Side-chain changes in a minibinder for thiopurine S-methyltransferase

The target was thiopurine S-methyltransferase from Gammaproteobacteria: MDPSFWQERWEAGQIGFHQPEGHPALRRFWTRIDQGSRARVLVPLCGKSPDLHWLAGQGHPVTGCELSPLAVDAFFQEWGHEPVRQGRKWHYDGIEIVVGDFFDYQPSHCFQRFYDRAALIALPASMRSDYLEHLARLTCPGAEGLLITLQYPQERREGPPFSVAEDELMACPYFEFEHLAAQDIDSTFPGLIESGRSLLSEHVYRARRRDRD

The starting binder was a 75-residue minibinder: QDVLTPEEAEREAEREMRELKRKRRRSGGSFSDGGFSDDEAEELFRAVRRLAERDGSRRAERRVYVLAYQFLMNN

Here is the predicted structure of the unmutated complex.
Amino acid sequence: MDPSFWQERWEAGQIGFHQPEGHPALRRFWTRIDQGSRARVLVPLCGKSPDLHWLAGQGHPVTGCELSPLAVDAFFQEWGHEPVRQGRKWHYDGIEIVVGDFFDYQPSHCFQRFYDRAALIALPASMRSDYLEHLARLTCPGAEGLLITLQYPQERREGPPFSVAEDELMACPYFEFEHLAAQDIDSTFPGLIESGRSLLSEHVYRARRRDRD
Amino acid sequence: QDVLTPEEAEREAEREMRELKRKRRRSGGSFSDGGFSDDEAEELFRAVRRLAERDGSRRAERRVYVLAYQFLMNN
């Protein structure tokens, strides 16, 4: 497949929910988070994301957390390997996925790196503070991660995915956020089109865990 | 009317996802590089929002939203 095919679709905002090549923003902005470390990366609500493979290819051990055992089965099946199962942890090579509810995940160690795509924006506003608090409990003080969100007028569409305003992120007591990039993306949802243009944008943030104890 | 447990709501959401996948296959559509359309996604989200309203628990609500969104991201 011509690599420019996917880049052109992303730049034009013509993306569906499923991105079989992974998210371009991860590849573009991960160096703002990590400068070649071998730190383990936490990927909450990971599904069967090909981004797990990309992160492992950068030399990171990867821990995904995923509620659906069907998605985890599909991940390893599509990779072509039988995972070793140790309780809820399914792993092969440098990738492990903990099958279960993210809010029940309580390892004895903390993570120095994380990647949030399709996790925070899957949750309604009433639950996002609890999510970020739990993510903070799983990460070391000073840990850094990449966060990808969407922004649109929430009154025009209920979600999911939900719009997460920058003001909400800046008010977060658990993480500091730095805006890295934004891109308008096309939508066919009727409420997100006005005067022939999309009201939907995608945003990329660097996140840093505060030193709160 | 009975309140769904989180596990019951989860199973109902998964049933909706399977039906959506079967419906797409029966209509003769090929799997596209973009997965499900915005209209198909909205149909699923309406169904899971109804399940979340019936249950009332925060655990069930977040689980059905997470499952539906990840299903669309994975397919």
């Amino acid at each position: 497949m011509d690599p420019s095919f996917w880049q052109e679709r992303w730049e034009a905002g013509q993306i569906g929910f499923h991105q079989p090549e992974g998210h371009p923003a991860l590849r573009r902005f991960w160096t703002r988070i990590d400068q070649g470390s071998r730190a383990r990366v936490l990927v909450p609500l990971c599904g069967k994301s090909p981004d797990l493979h990309w992160l492992a290819g950068q030399g990171h051990p990867v821990t995904g957390c995923e509620l659906s055992p069907l998605a985890v089965d599909a991940f390893f099946q599509e990779w072509g390997h039988e995972p070793v199962r140790q309780g809820r942890k399914w792993h092969y090579d440098g990738i492990e996925i903990v099958v279960g509810d993210f809010f029940d995940y309580q390892p004895s160690h903390c993570f120095q790196r994380f990647y949030d795509r399709a996790a925070l924006i899957a949750l309604p506003a009433s639950m996002r503070s609890d999510y970020l608090e739990h993510l903070a409990r799983l990460t070391c003080p000073g840990a850094e991660g990449l966060l990808i969100t969407l922004q649109y007028p929430q009154e025009r569409r209920e979600g999911p995915p939900f719009s997460v305003a920058e003001d909400e992120l800046m008010a977060c007591p658990y993480f500091e956020f730095e805006h890295l990039a934004a891109q308008d993306i096309d939508s066919t949802f009727p409420g997100l089109i006005e005067s022939g243009r999309s009201l939907l944008s995608e945003h990329v943030y660097r996140a840093r865990r505060r030193d709160r104890d | 009317q009975d309140v769904l447990t989180p596990e019951e709501a989860e199973r109902e959401a998964e049933r909706e996802m399977r039906e959506l996948k079967r419906k797409r296959r029966r209509s003769g559509g090929s799997f596209s590089d973009g997965g499900f359309s915005d209209d198909e996604a909205e149909e699923l989200f309406r169904a899971v929002r109804r399940l979340a309203e019936r249950d009332g628990s925060r655990r069930a609500e977040r689980r059905v939203y997470v499952l539906a969104y990840q299903f669309l991201m994975n397919n």

The site consisted largely of target loops. It offered nonpolar surface at Phe17, Leu45, Ala118, Ile121, Ala122, Pro160 and Pro161, and charges at Lys48, Asp101, Asp130, Arg157 and Glu158. The binder met it with its second and third helices. All structures and outcomes here were computed, and none was measured in an assay. Each design was built from and compared with the parent sequence, meaning the best design up to that point.

Design 1. The binder's third helix received Glu61 to Gln and Leu72 to Ala. Glu61 had rested against target Met127, and Leu72 against target Phe17. For this variant, predicted binding stayed about the same, and the parent sequence was kept. Gln61 only grazed Met127, Ala72 had no lasting partner, and binder Ala41 and Phe45 also left Phe17. Apparently neither original side chain was essential.

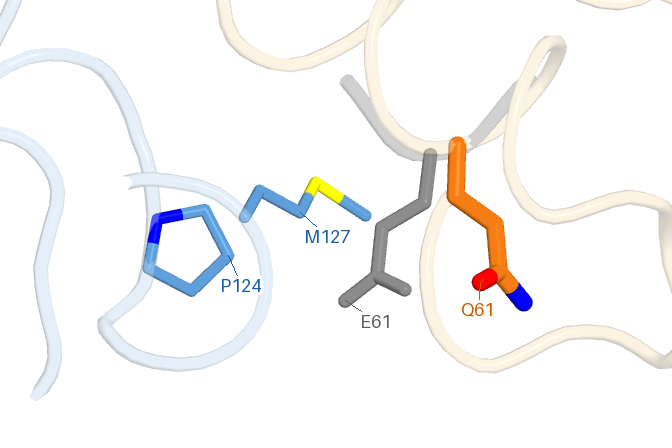
Glu61 to Gln, with the old side chain in gray, the new one in orange, and target Pro124 and Met127 in blue. Dashes in these pictures mark polar contacts in a single prediction; the text follows the consensus of the predictions, so the two can differ.

Design 2. The change was Asn74 to Asp, at the end of the third helix. Asn74 had lain against target Gly47 and Lys48 and hydrogen-bonded to the latter. Applied to the parent sequence, the change was predicted to favor binding, and it was carried forward. Asp74 kept that packing and the bond to the Lys48 backbone, while binder Gln70 settled against target Leu45. A negative charge plausibly suited the nearby lysine, although no salt bridge appeared.

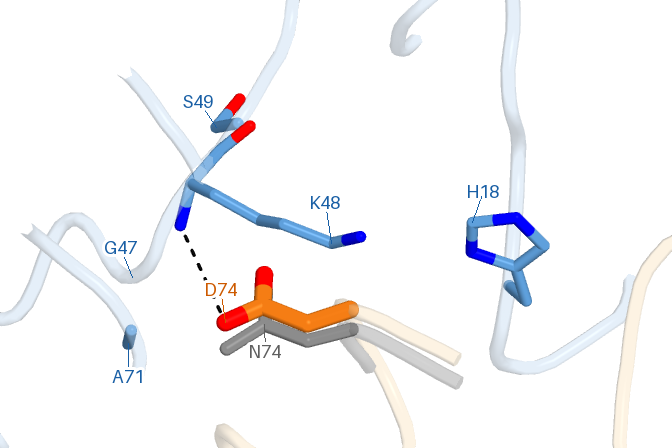
Asn74 to Asp, with target His18, Gly47, Lys48 and Ser49.

Design 3. Arg62 to Val was paired with Met73 to Thr in the third helix. Arg62 had formed a salt bridge with target Asp101 and leaned on Phe103 and Met127, while Met73 had touched target Phe17, His18, Arg117 and Ala118. The modelled complex was likely far looser, and both changes were dropped. The binder could not be placed reliably. Short, beta-branched residues may have lacked reach or weakened the helix, but neither could be blamed individually.

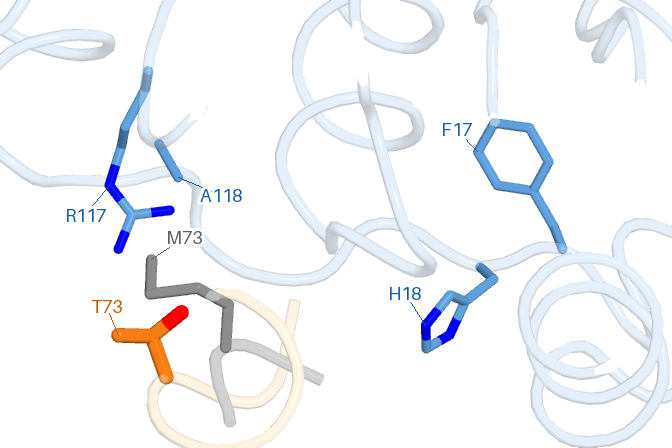
Met73 to Thr, with target Phe17, His18, Arg117 and Ala118.

Design 4. Arg59 to Lys altered a third-helix residue that had formed salt bridges with target Asp101 and Asp104. The change appeared to improve predicted binding and joined the parent sequence. Lys59 kept the positive charge but only brushed Asp101, so the contacts did not explain the gain.

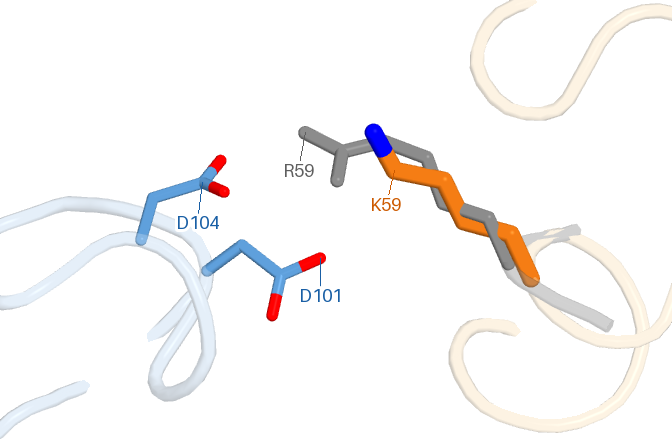
Arg59 to Lys, with target Asp101 and Asp104.

Design 5. Leu72 to Gln revisited the binder leucine lying against target Phe17. Computed binding after this change was much weaker, and it was discarded. Gln72 found no stable partner, and binder Ala41 and Phe45 came off Phe17. Design 1 had tolerated the same losses, so they alone could not account for the result. Perhaps a polar amide disturbed this nonpolar cluster more than a small alanine did.

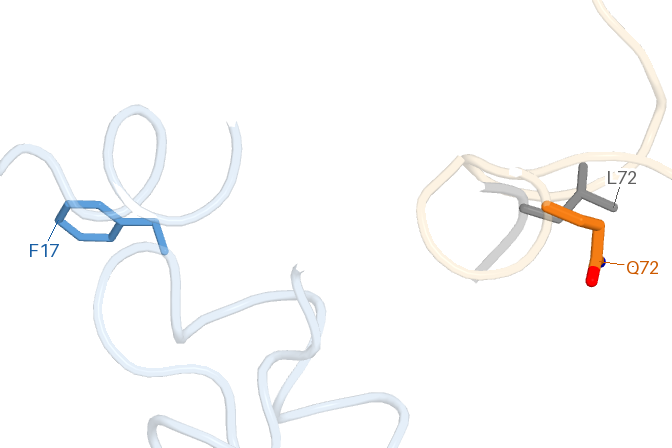
Leu72 to Gln, with target Phe17.

Design 6. The third helix received Arg62 to Trp and Tyr65 to Arg. Arg62 had engaged target Asp101, Phe103 and Met127, and Tyr65 had covered target Pro124, Pro160 and Phe162. For this variant, binding was predicted to deteriorate, so the parent sequence stood. Trp62 added packing with target Leu123 but gave up the Asp101 salt bridge. Arg65 paired with target Glu158 but left Pro124 and Phe162. The new interactions apparently did not repay the combined losses.

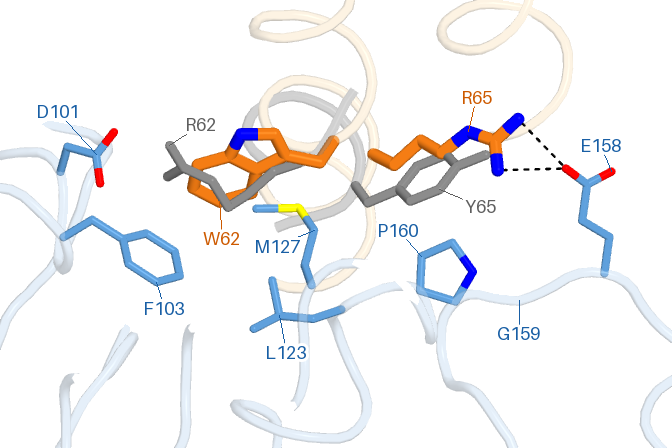
Arg62 to Trp and Tyr65 to Arg, with target Asp101, Phe103, Met127, Glu158 and Pro160.

Design 7. Ala41 to Met lengthened a second-helix residue that had sat against target Phe17. Applied to the parent sequence, it strongly disfavored modelled binding and was not kept. Met41 touched target Phe189 instead, and binder Phe45 lost target Phe17 and Pro161. The longer side chain probably did not fit where the methyl group had been.

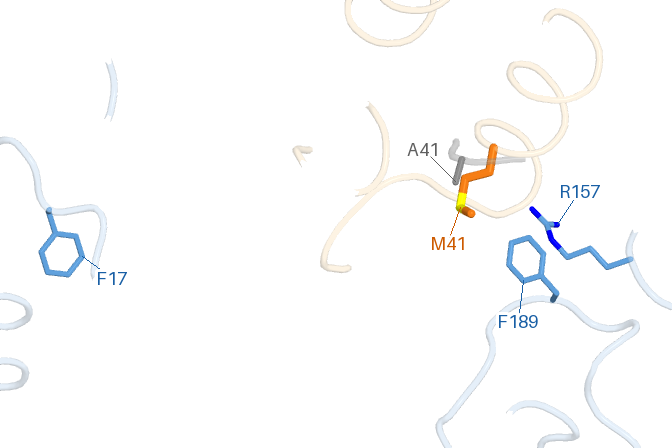
Ala41 to Met, with target Phe17, Arg157 and Phe189.

Design 8. Gly34 to Leu, in a binder loop, accompanied Asp74 to Asn. Gly34 had skimmed target Gly16 and His18, and Asp74 had contacted target His18, Gly47 and Lys48. The complex was predicted to be far looser, and the pair was rejected. No dependable binding arrangement emerged. Undoing design 2 probably contributed, and leucine may have crowded or stiffened the loop, but the effects could not be separated.

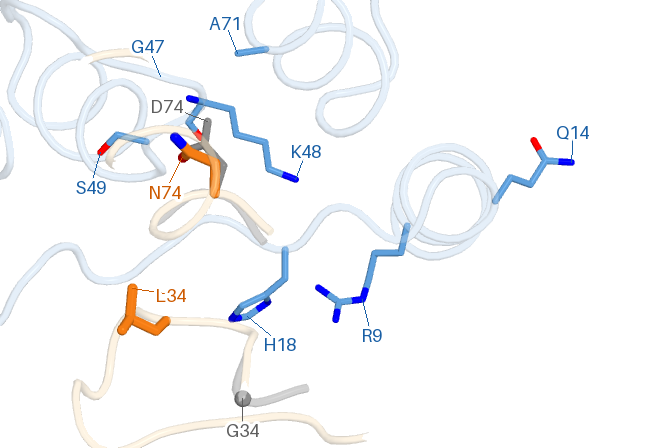
Gly34 to Leu and Asp74 to Asn, with target Arg9, Gln14, His18, Gly47 and Lys48.

Design 9. Ala41 to Phe put an aromatic ring in place of the binder methyl group beside target Phe17. This appeared to impair predicted binding severely, and alanine stayed. Phe41 made no consistent target contact, and binder Phe45 and Tyr69 both lost Phe17. Together with the methionine variant, this suggested that position 41 had little room to spare.

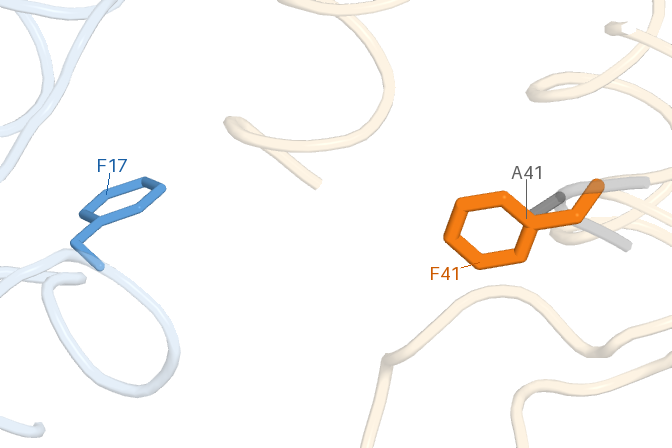
Ala41 to Phe, with target Phe17.

Design 10. Arg49 to His in the second helix came with Arg63 to Glu in the third. Arg49 had formed a salt bridge with target Glu158, and Arg63 with target Asp101. Expected binding after these changes was much weaker, and neither was retained. His49 still touched Glu158 and bonded to the target Gly159 backbone, but without the salt bridge. Glu63 placed a negative charge beside Asp101. Lost attraction and added repulsion could both have mattered.

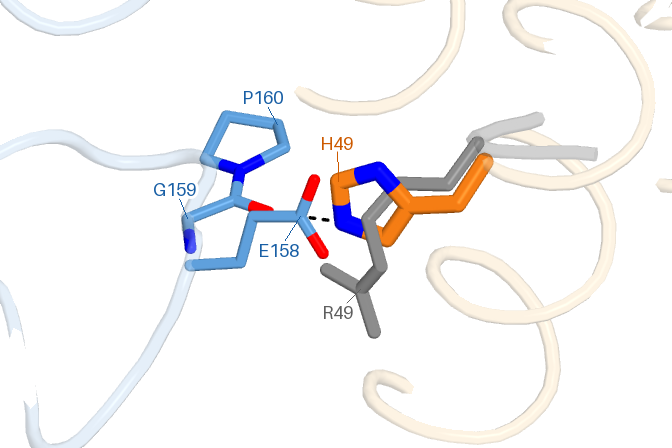
Arg49 to His, with target Glu158, Gly159 and Pro160.

Design 11. Phe45 to Met and Tyr65 to Ile replaced one aromatic residue on each contacting helix. Phe45 had lain across target Phe17, Pro160 and Pro161, and Tyr65 across target Pro124, Pro160 and Phe162. For this variant, computed binding deteriorated sharply, and the parent sequence remained. Each new residue touched only Pro160. Nonpolar character alone seemed insufficient for the pair, perhaps because broad rings could span several target residues.

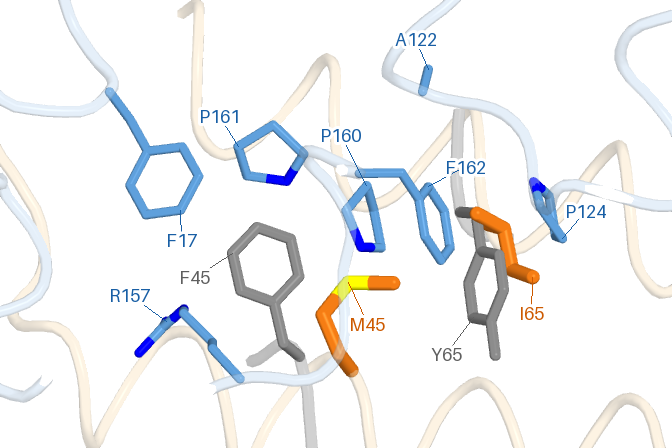
Phe45 to Met and Tyr65 to Ile, with target Phe17, Pro124, Pro160, Pro161 and Phe162.

Design 12. Phe45 to Asp changed only the binder ring contacting target Phe17, Pro160 and Pro161. Applied to the parent sequence, it was predicted to disfavor binding heavily and was set aside. The binder's placement became too uncertain for contacts to be read. A short, charged side chain was probably a poor match for this nonpolar patch.

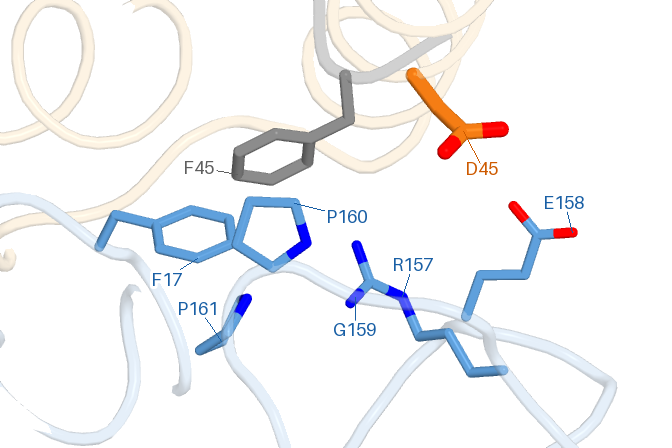
Phe45 to Asp, overlaid on the parent sequence's pose, with target Phe17, Glu158, Pro160 and Pro161.

Design 13. Asp38 to Trp in the second helix was combined with Tyr69 to Trp in the third. Asp38 had hydrogen-bonded to target Thr188 and touched Phe189, while Tyr69 had nestled among target Phe17, Ala118, Ile121, Ala122 and Pro161. The modelled complex was likely much looser, and both changes were dropped. Yet Trp38 spread over a wider surface, and Trp69 kept the tyrosine's partners while adding a bond to the Ala118 backbone. Binder Phe45 lost target Phe17 and binder Tyr65 lost target Phe162, so the extra bulk may have displaced its neighbors.

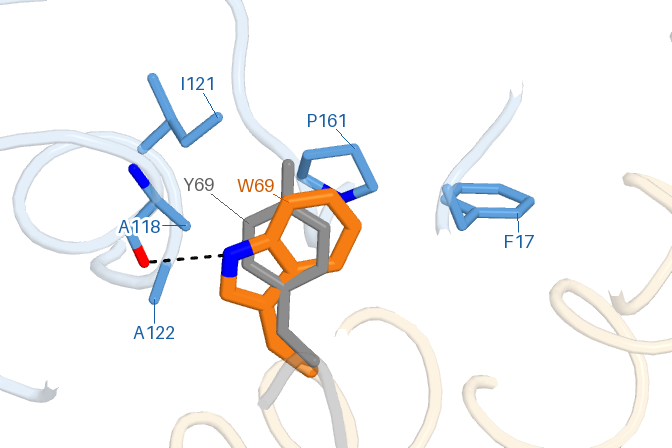
Tyr69 to Trp, with target Phe17, Ala118, Ile121, Ala122 and Pro161.

Design 14. The binder received Asp38 to Pro and Arg63 to His. Asp38 had contacted target Thr188 and Phe189, and Arg63 had rested on target Leu67 while forming its Asp101 salt bridge. The pair appeared to improve predicted binding, and both entered the parent sequence. Pro38 sat against Thr188, and His63 kept Leu67 while hydrogen-bonding to Asp101. Proline may have suited the early part of the second helix, and histidine may have offered a compact partner for the aspartate, but neither was tested alone.

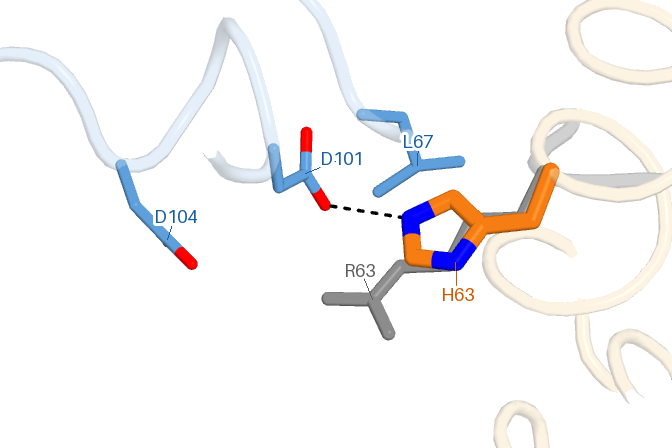
Arg63 to His, with target Leu67, Asp101 and Asp104.

Design 15. Asp74 to Asn, now on its own, removed the binder charge beside target Gly47 and Lys48. Computed binding after this change was weaker, so aspartate stayed. Asn74 still touched Lys48 and bonded to the target Ser49 backbone, but left Gly47. The result agreed with design 2 and supported the inference that a negative charge suited this loop.

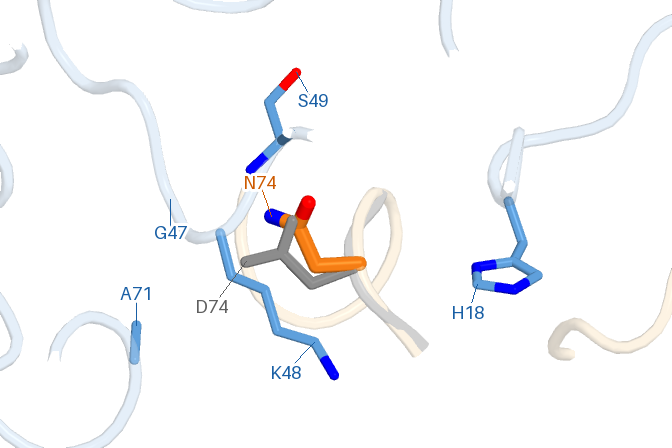
Asp74 to Asn, with target His18, Gly47, Lys48 and Ser49.

The best overall was design 14, which carried Asp38 to Pro, Arg59 to Lys, Arg63 to His and Asn74 to Asp. It was predicted to bind far better than the starting binder, and its interface was modelled with confidence.

Its sequence was: QDVLTPEEAEREAEREMRELKRKRRRSGGSFSDGGFSPDEAEELFRAVRRLAERDGSRKAERHVYVLAYQFLMDN

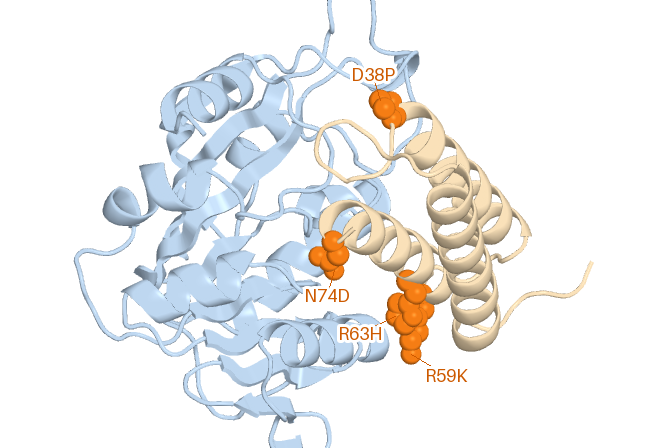
The final complex, with the target in pale blue, the binder in pale orange, and side chains that differ from the start as orange spheres.

Against this target, the predictions favored preserving a closely fitted nonpolar core. Binder Phe45, Tyr65 and Tyr69 supplied rings for the surface around target Phe17, Pro160 and Pro161, with binder Met73 alongside. Binder position 41 did best as a small alanine, and position 72 accepted leucine or alanine but not glutamine.

Around that core, the predictions favored binder Arg49 facing target Glu158, binder Arg62 facing target Asp101, and binder Asp74 beside target Lys48, although the two arginines were only changed in pairs with other residues. They also preferred binder Lys59, for no evident structural reason, and Pro38 together with His63. They argued against bulk at binder position 41, an acid at 45, tryptophans at both 38 and 69, and probably an acid at 63. Additional contacts were not in themselves a sign of better predicted binding.